Student: The target is an OsmC family peroxiredoxin from unclassified Variovorax, and the binder is a nanobody; each chain is numbered straight through from its first residue.

Target sequence: MLSCALAACTTMTLCHHADSKGWAVTRIRTAVDHRKDKSRSPADVFTRSIAVDGALDDAQRAQLAEVAEQCPVHRTLARGTGFDGVTLEPDERIGASEATS

Starting nanobody: QVQLVESGGGLVQAGGSLRLSCAASGSTSGYYRDGWYRQAPGKERELVAAIYSYGSTNYADSVKGRFTISRDNAKNTVYLQMNSLKPEDTAVYYCNFITEDDDYGVFELNPYWGKGTPVTVSS

Predicted complex (target, then binder):
Amino acid sequence: MLSCALAACTTMTLCHHADSKGWAVTRIRTAVDHRKDKSRSPADVFTRSIAVDGALDDAQRAQLAEVAEQCPVHRTLARGTGFDGVTLEPDERIGASEATS
Amino acid sequence: QVQLVESGGGLVQAGGSLRLSCAASGSTSGYYRDGWYRQAPGKERELVAAIYSYGSTNYADSVKGRFTISRDNAKNTVYLQMNSLKPEDTAVYYCNFITEDDDYGVFELNPYWGKGTPVTVSS
């Protein structure tokens, strides 16, 4: 679901960023909660709790918090999306039979 | 539980080559990324190279063009080919194996570390 995708995307983005900077990050954990807040627009609100283990100073940790907002799933959710139509595939067992005739 | 066995370190003359290996055993499902780090005396541990389950790599600037990370997925073994070695490459090299765990809205990368293998590059 969306919370799972956001958690994975955030964590992987942080790992890649830390690697690109050469930082020794030992453990990353992201927990995502999703709630509806009717006082807001948009009303769907995601909260992320991020734990990062490693010998990082406060500036490095602040940079990781900023980078978390750059992950592709965050950016997609923040912009909204369009949708095309839906296609149901034919039953392969029935369709395959007809194709061989 | 993951156990890591590093090999391939040693003494080599400047300009020479070494190939480090790190074999992972135990609970290796969920493999996400391997890395090699190094630590010289009096310095902080630094990333040398990383390879991800999706095939991408990262290298420290100081080793680009000289070092190559690769992985044999069937053996859960990561390699670091180190060419054109310099005295500045002298360090203890550590293998780092990372697994992913995905539990409905919680995602975690769990690291495992090797004991380290010394590499000495003499001039």

Tutor: Everything said here about structure or binding is the output of a structure prediction model, not a laboratory measurement.

Student: The first round makes two neighbouring changes in the binder's CDR3, V106->I and F107->S. Are they harmful or helpful to the complex with the target?

Tutor: Harmful, by the prediction, so the starting design remains the running best. There, V106 rests against target R29 and A31, while F107 fills a greasy patch of A7, A8, T11 and M12 and pairs its backbone with T30. The variant's contacts can't be read with confidence. Small, polar serine probably fills that patch poorly, though the isoleucine may share the blame.

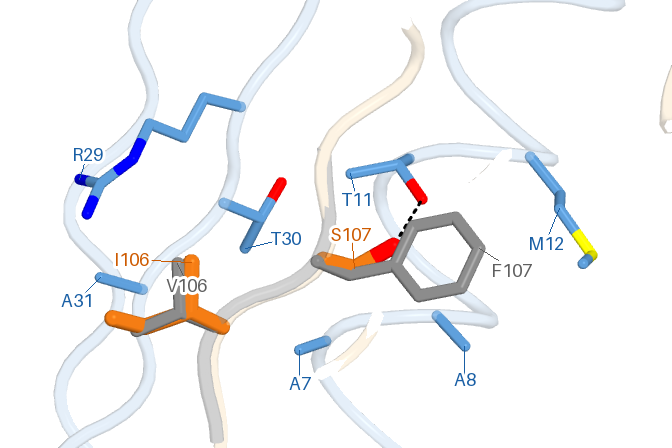
Close-up of V106->I and F107->S beside target residues A7, A8, T11, M12, R29, T30 and A31, with old side chains gray, new ones orange and the target blue. Each close-up shows one of several predicted models, with close polar atoms joined by dashes; only those that persist from model to model count as bonds in the text.

Student: Next come N58->Y in CDR2 and Y104->W in CDR3. Is the pair a gain-of-affinity substitution?

Tutor: No, predicted affinity falls a long way. N58 lies against target D19, and Y104 only grazes C4. Both replacements are bulkier, which may be hard to accommodate, but the model settles on no clear placement for either, so the culprit stays unknown.

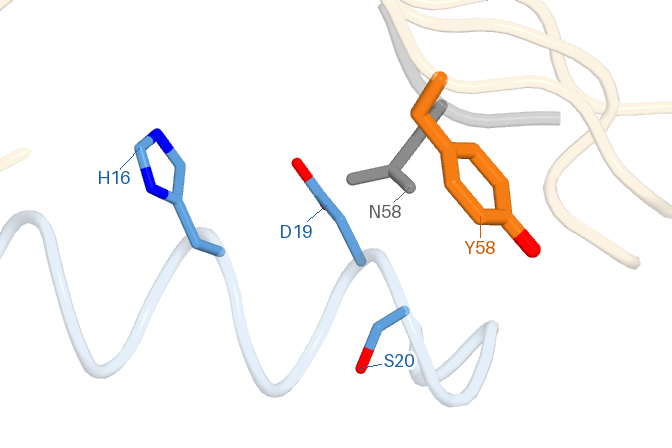
Close-up of N58->Y with target residues H16, D19 and S20.

Student: True or false: with R33->W in CDR1 and F107->N in CDR3, the binder is predicted to no longer bind the target as well as the running best.

Tutor: True, it is predicted to bind far less well. R33 forms a salt bridge with target D19, and uncharged tryptophan can't replace it. F107 is the ring on the A7, A8, T11 and M12 patch, where polar asparagine is likely a poor match. The two losses can't be weighed separately.

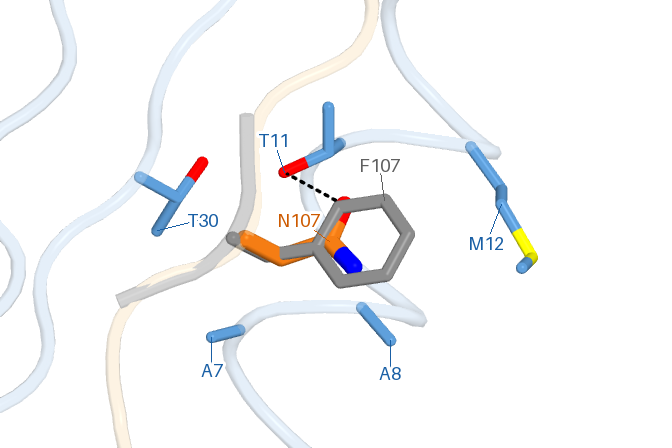
Close-up of F107->N with target residues A7, A8, T11, M12 and T30.

Student: Now two tyrosines lose their hydroxyls: Y32->F in CDR1 and Y52->F in CDR2. Would that variant be a stronger or a weaker candidate for binding the target?

Tutor: Weaker, and by a wide margin, according to the model. Y32 sits against target M12 and C15; Y52 touches D19 and hydrogen-bonds to it. Phenylalanine can't make that side-chain hydrogen bond, which may contribute, but with both changed at once and no reliable new contacts, the cause is open.

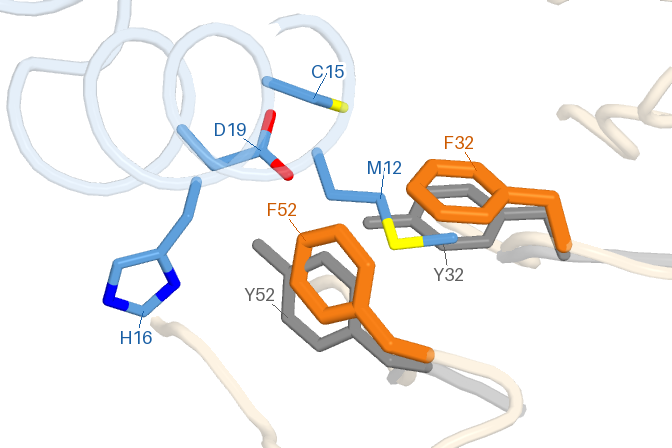
Close-up of Y32->F and Y52->F with target residues M12, C15, H16 and D19.

Student: Hey, F107->Y and P111->N, both in CDR3: good idea or bad idea for binding?

Tutor: Bad idea; predicted binding drops sharply. Tyrosine keeps the ring at 107 but brings a polar hydroxyl to the greasy patch, a possible reason for the loss. P111 had been lying against target T26 and R27, and what asparagine does there is unclear. Neither change can be singled out.

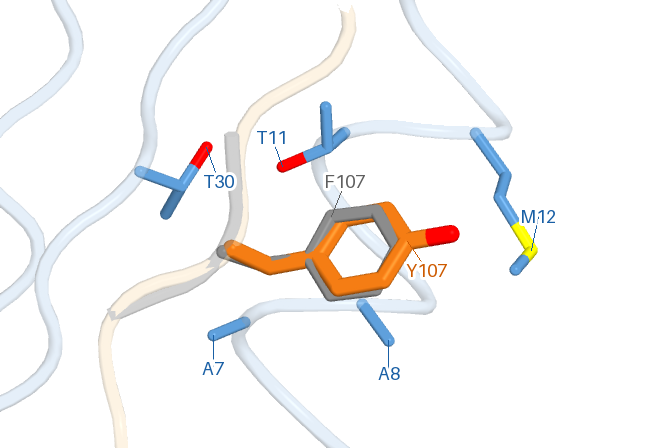
Close-up of F107->Y with target residues A7, A8, T11, M12 and T30.

Student: Still on the starting design, are N58->G in CDR2 and E108->K in CDR3 harmful or helpful to the complex?

Tutor: Harmful, and the predicted loss is large. E108 sits among target R27 and R29, with a salt bridge to R27. Lysine puts a positive charge near two others, so repulsion is a likely contributor. Glycine also removes the side chain that N58 laid against D19, so the blame may be shared.

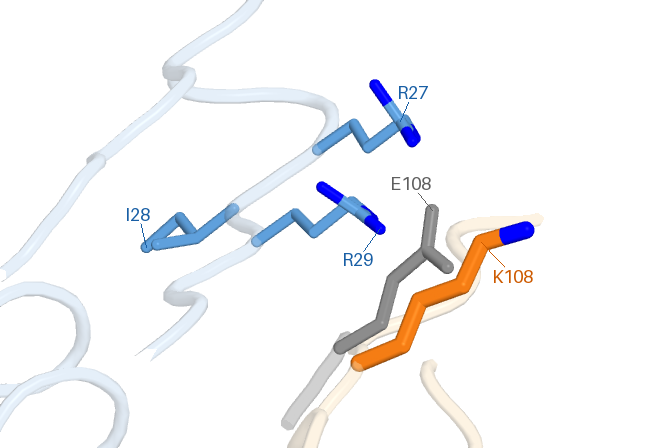
Close-up of E108->K, laid onto the earlier design's pose, with target residues R27, I28 and R29.

Student: Are N110->T and P111->Y, side by side in CDR3, a gain-of-affinity substitution?

Tutor: Yes, predicted affinity improves, and this variant becomes the running best. Residue 110 grazes the target before and after. At 111, proline touched T26 and R27; tyrosine covers V25, T26 and I28 and adds backbone pairing with T26. That wider contact probably helps, though the threonine came along with it. Elsewhere, F107 gains a backbone hydrogen bond to T11, and Y37 now hydrogen-bonds to D19.

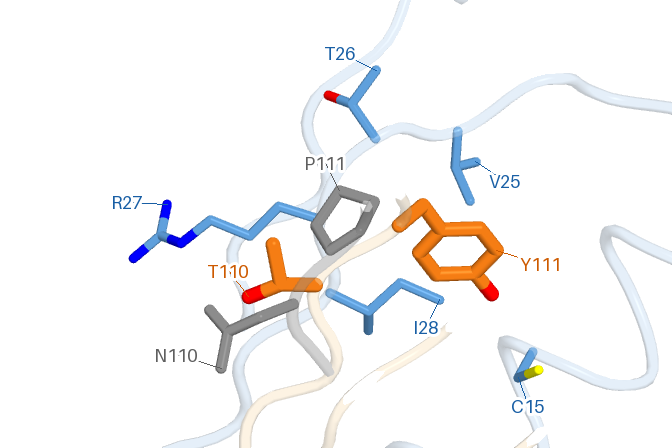
Close-up of N110->T and P111->Y with target residues C15, V25, T26, R27 and I28.

Student: On that new running best, take V106->F and Y111->V, again in CDR3. True or false: the binder is predicted to no longer bind the target as well.

Tutor: True, it is predicted to bind much less well. F106 still rests against target R29 and A31, and V111 keeps V25, T26 and the backbone pairing, losing only I28. E108 even gains a salt bridge with R29. These contacts don't account for so large a drop.

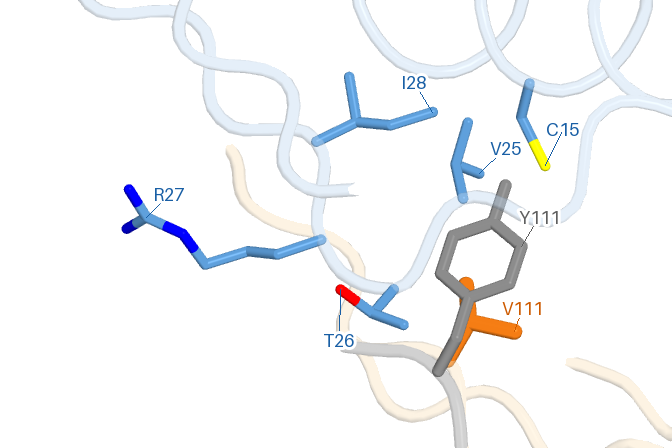
Close-up of Y111->V with target residues C15, V25, T26, R27 and I28.

Student: I98->Y and V106->L, both in CDR3: would this variant be a stronger or a weaker candidate for binding?

Tutor: Weaker, it seems, and far weaker in the model's ranking. I98 merely brushes target C15, while V106 lies along R29 and A31. Both changes add size, which might disturb a close fit, but the modelled contacts are too uncertain to confirm it.

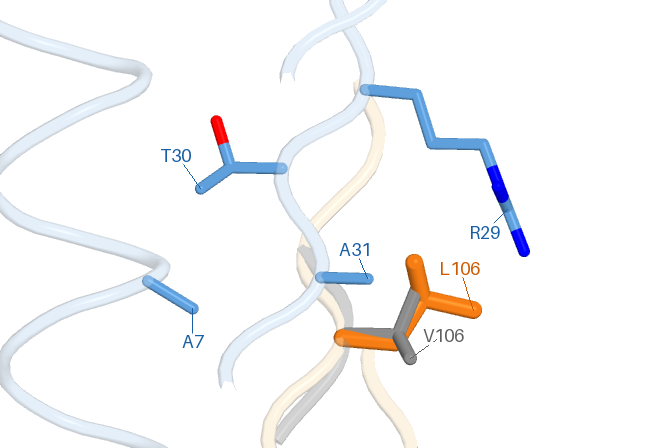
Close-up of V106->L with target residues A7, R29, T30 and A31.

Student: Hey, L109->R and Y111->A in CDR3: good idea or bad idea?

Tutor: Bad idea; predicted binding falls heavily. L109 sits against target T11 and C15 and pairs its backbone with I28, a spot where a charged arginine is probably unwelcome. Alanine also gives up most of the surface Y111 laid over V25, T26 and I28. Either loss could matter.

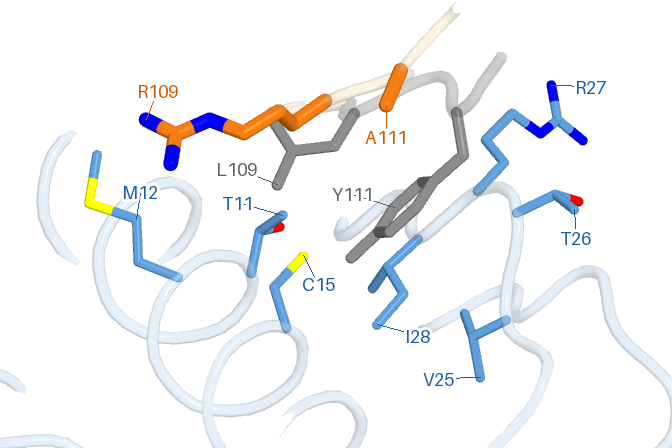
Close-up of L109->R and Y111->A with target residues T11, M12, C15, V25, T26, R27 and I28.

Student: R33->K in CDR1 and Y52->D in CDR2: harmful or helpful to the complex?

Tutor: Helpful, by the prediction, and both are carried forward in a new running best. Lysine is also positive, so it keeps the salt bridge with target D19. Y52 was only grazing D19 in the previous best, and D52 makes no lasting contact, so little is given up there. Y111 gains a side-chain hydrogen bond to D19, but nothing shows which change earns the improvement.

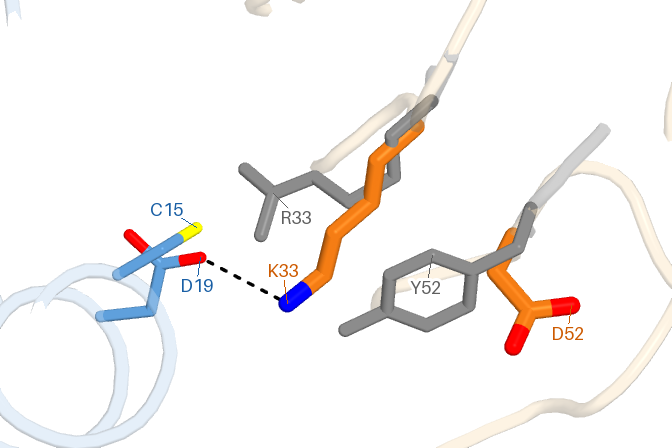
Close-up of R33->K and Y52->D with target residues C15 and D19.

Student: Would Y104->W and G105->S, in CDR3, count as a gain-of-affinity substitution?

Tutor: No, they reduce predicted affinity. W104 still just grazes target C4. S105 keeps the backbone pairing with V32 that G105 had, and its side chain adds contact with S3 and V32 plus a hydrogen bond to V32's backbone. More contact, yet a worse ranking: the contacts don't explain it.

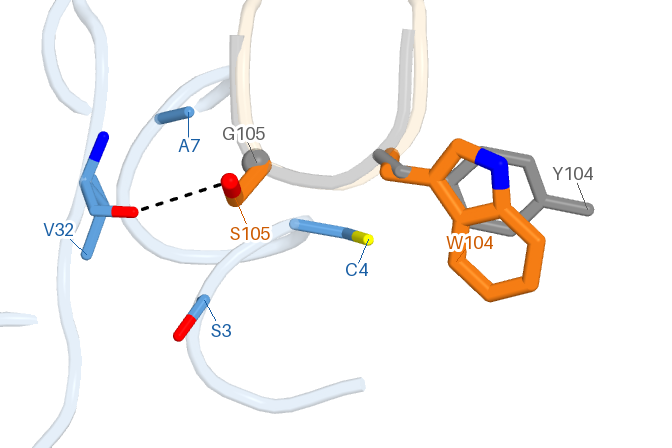
Close-up of Y104->W and G105->S with target residues S3, C4, A7 and V32.

Student: Three CDR3 changes now: Y104->W, L109->E and T110->H. True or false: the binder is predicted to bind the target less well than the running best.

Tutor: True, and the predicted gap is large. Y104 and T110 touch the target only lightly, at C4 and at T26 and R27. L109 has more to lose: it lies against T11 and C15, and glutamate brings a negative charge to that greasy contact. That is a plausible reason, not an isolated one.

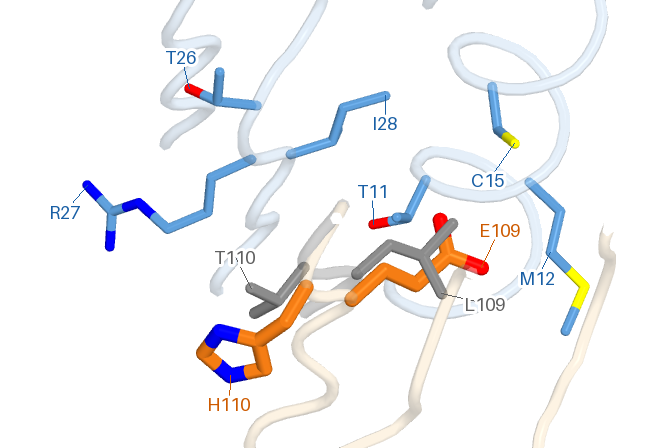
Close-up of L109->E and T110->H, laid onto the earlier design's pose, with target residues T11, M12, C15, T26, R27 and I28.

Student: With G105->W and V106->L in CDR3, would we have a stronger or a weaker candidate?

Tutor: Weaker, and far weaker as modelled. Oddly, the listed contacts survive: W105 keeps its backbone pairing with target V32, and L106 still touches R29 and A31. Both side chains are larger, so crowding is possible, but the contacts themselves don't show it.

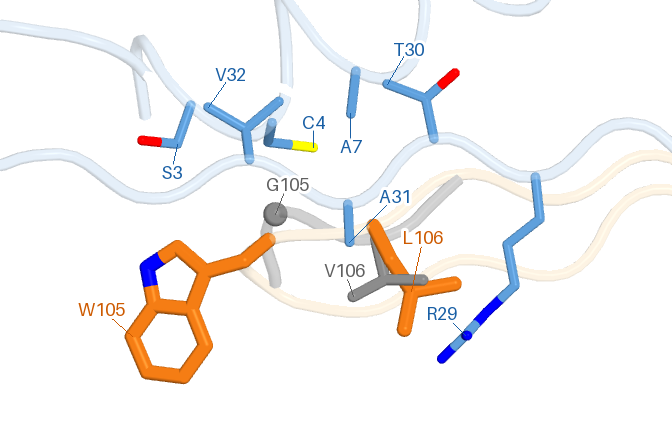
Close-up of G105->W and V106->L with target residues S3, C4, A7, R29, T30, A31 and V32.

Student: Hey, K33->R in CDR1 with F107->P and E108->W in CDR3: good idea or bad idea for binding?

Tutor: Bad idea; predicted binding drops a great deal. K33 bridges to target D19, and arginine could in principle do the same. F107 covers A7, A8, T11 and M12, and proline loses the aromatic ring. Tryptophan has no charge to replace E108's salt bridge with R27. Those two losses are the likelier suspects, but they aren't separated.

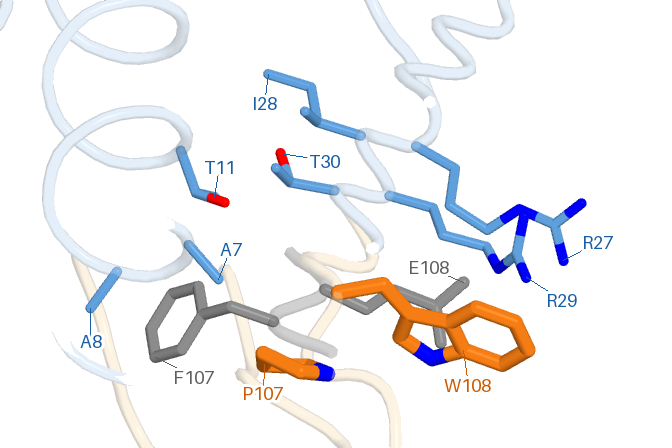
Close-up of F107->P and E108->W with target residues A7, A8, T11, R27, I28, R29 and T30.

Student: K33->R again, now with Y111->N in CDR3. Harmful or helpful?

Tutor: Harmful, with a large predicted loss. Y111 spreads over target V25, T26 and I28, pairs its backbone with T26 and hydrogen-bonds to D19. Asparagine is smaller and polar, so it probably covers that surface less well. No dependable contacts emerge for either new residue, and arginine's part is unresolved.

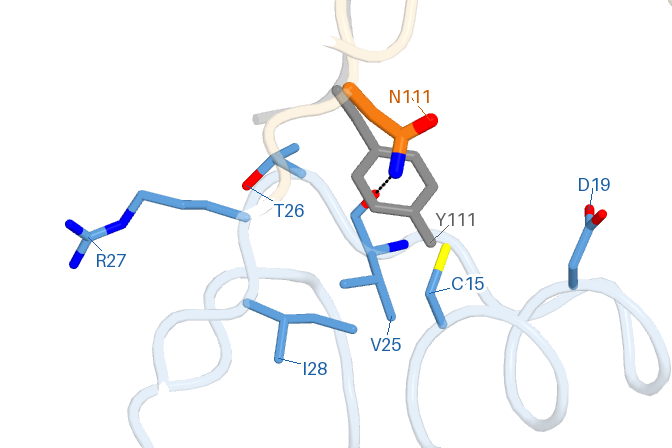
Close-up of Y111->N with target residues C15, D19, V25, T26, R27 and I28.

Student: Are F107->L and Y111->F in CDR3 a gain-of-affinity substitution?

Tutor: No, predicted affinity falls far below the running best. L107 keeps target A7, A8 and T11 and both backbone hydrogen bonds, but loses M12; leucine, without a ring, may fill the patch less fully. F111 adds C15 to its neighbours but can't keep the hydrogen bond to D19. The pair doesn't reveal which matters more.

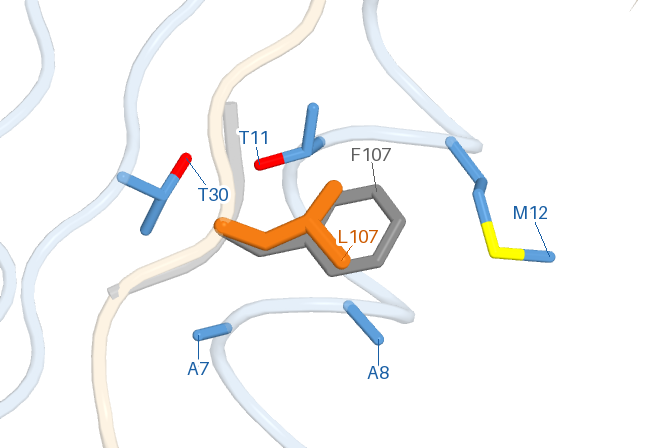
Close-up of F107->L with target residues A7, A8, T11, M12 and T30.

Student: K33->R in CDR1, with T110->N and Y111->I in CDR3. True or false: the binder is predicted to no longer bind the target as well as the running best.

Tutor: False; it is predicted to bind better, and it takes over as the running best. R33 keeps the salt bridge with target D19, and N110 still only skims T26 and R27. I111 gives up I28 and the hydrogen bond to D19, but holds V25, T26 and the backbone pairing. A greasy side chain plausibly suits V25, yet the contacts don't fully explain the gain, and three changes share it.

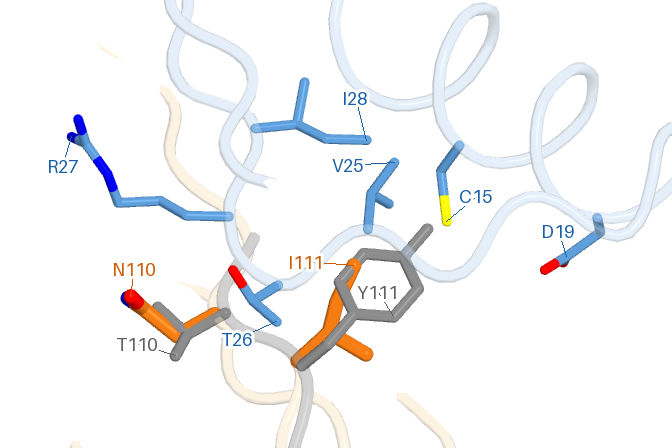
Close-up of T110->N and Y111->I with target residues C15, D19, V25, T26, R27 and I28.

Student: That was the last round, so which design is the overall best?

Tutor: The one just made, predicted to be far better than the start. Positions 33 and 110 have returned to their original residues, so it differs only by Y52->D and P111->I.

Final nanobody: QVQLVESGGGLVQAGGSLRLSCAASGSTSGYYRDGWYRQAPGKERELVAAIDSYGSTNYADSVKGRFTISRDNAKNTVYLQMNSLKPEDTAVYYCNFITEDDDYGVFELNIYWGKGTPVTVSS

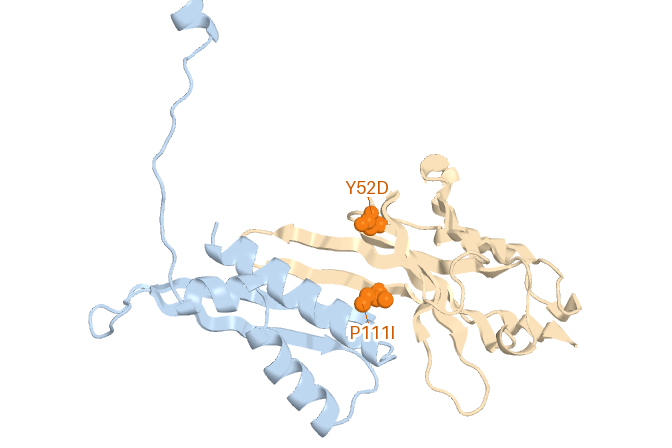
The whole final complex, with the target pale blue, the binder pale orange, and the side chains that differ from the start as orange spheres.

Student: So what does this target want from a binder?

Tutor: The predictions favor a CDR3 that runs along the target's strand from T26 to V32, pairing backbone to backbone, with side chains matched to each neighbour. At 107 they favor phenylalanine over the greasy patch of A7, A8, T11 and M12: serine, asparagine, tyrosine, proline and leucine all appear only in losing variants. At 109 they favor a greasy leucine against T11 and C15, and charge looks risky. At 108 a negative side chain suits R27 and R29; lysine and tryptophan both came with large losses.

In CDR1, position 33 wants a positive charge for D19, and either arginine or lysine can serve. Position 111 is subtler. Tyrosine and isoleucine appear in improved designs, while asparagine, alanine, valine and phenylalanine appear only in losing ones, so being greasy isn't enough to guarantee a gain. Keeping G105 and V106 is also the safer choice, since every replacement tried there lost, sometimes with its contacts intact.

At 52, contact with the target seems dispensable, as aspartate came in with an improvement while touching nothing steadily. The doubt throughout is that changes always came in groups, so these are preferences to test one at a time.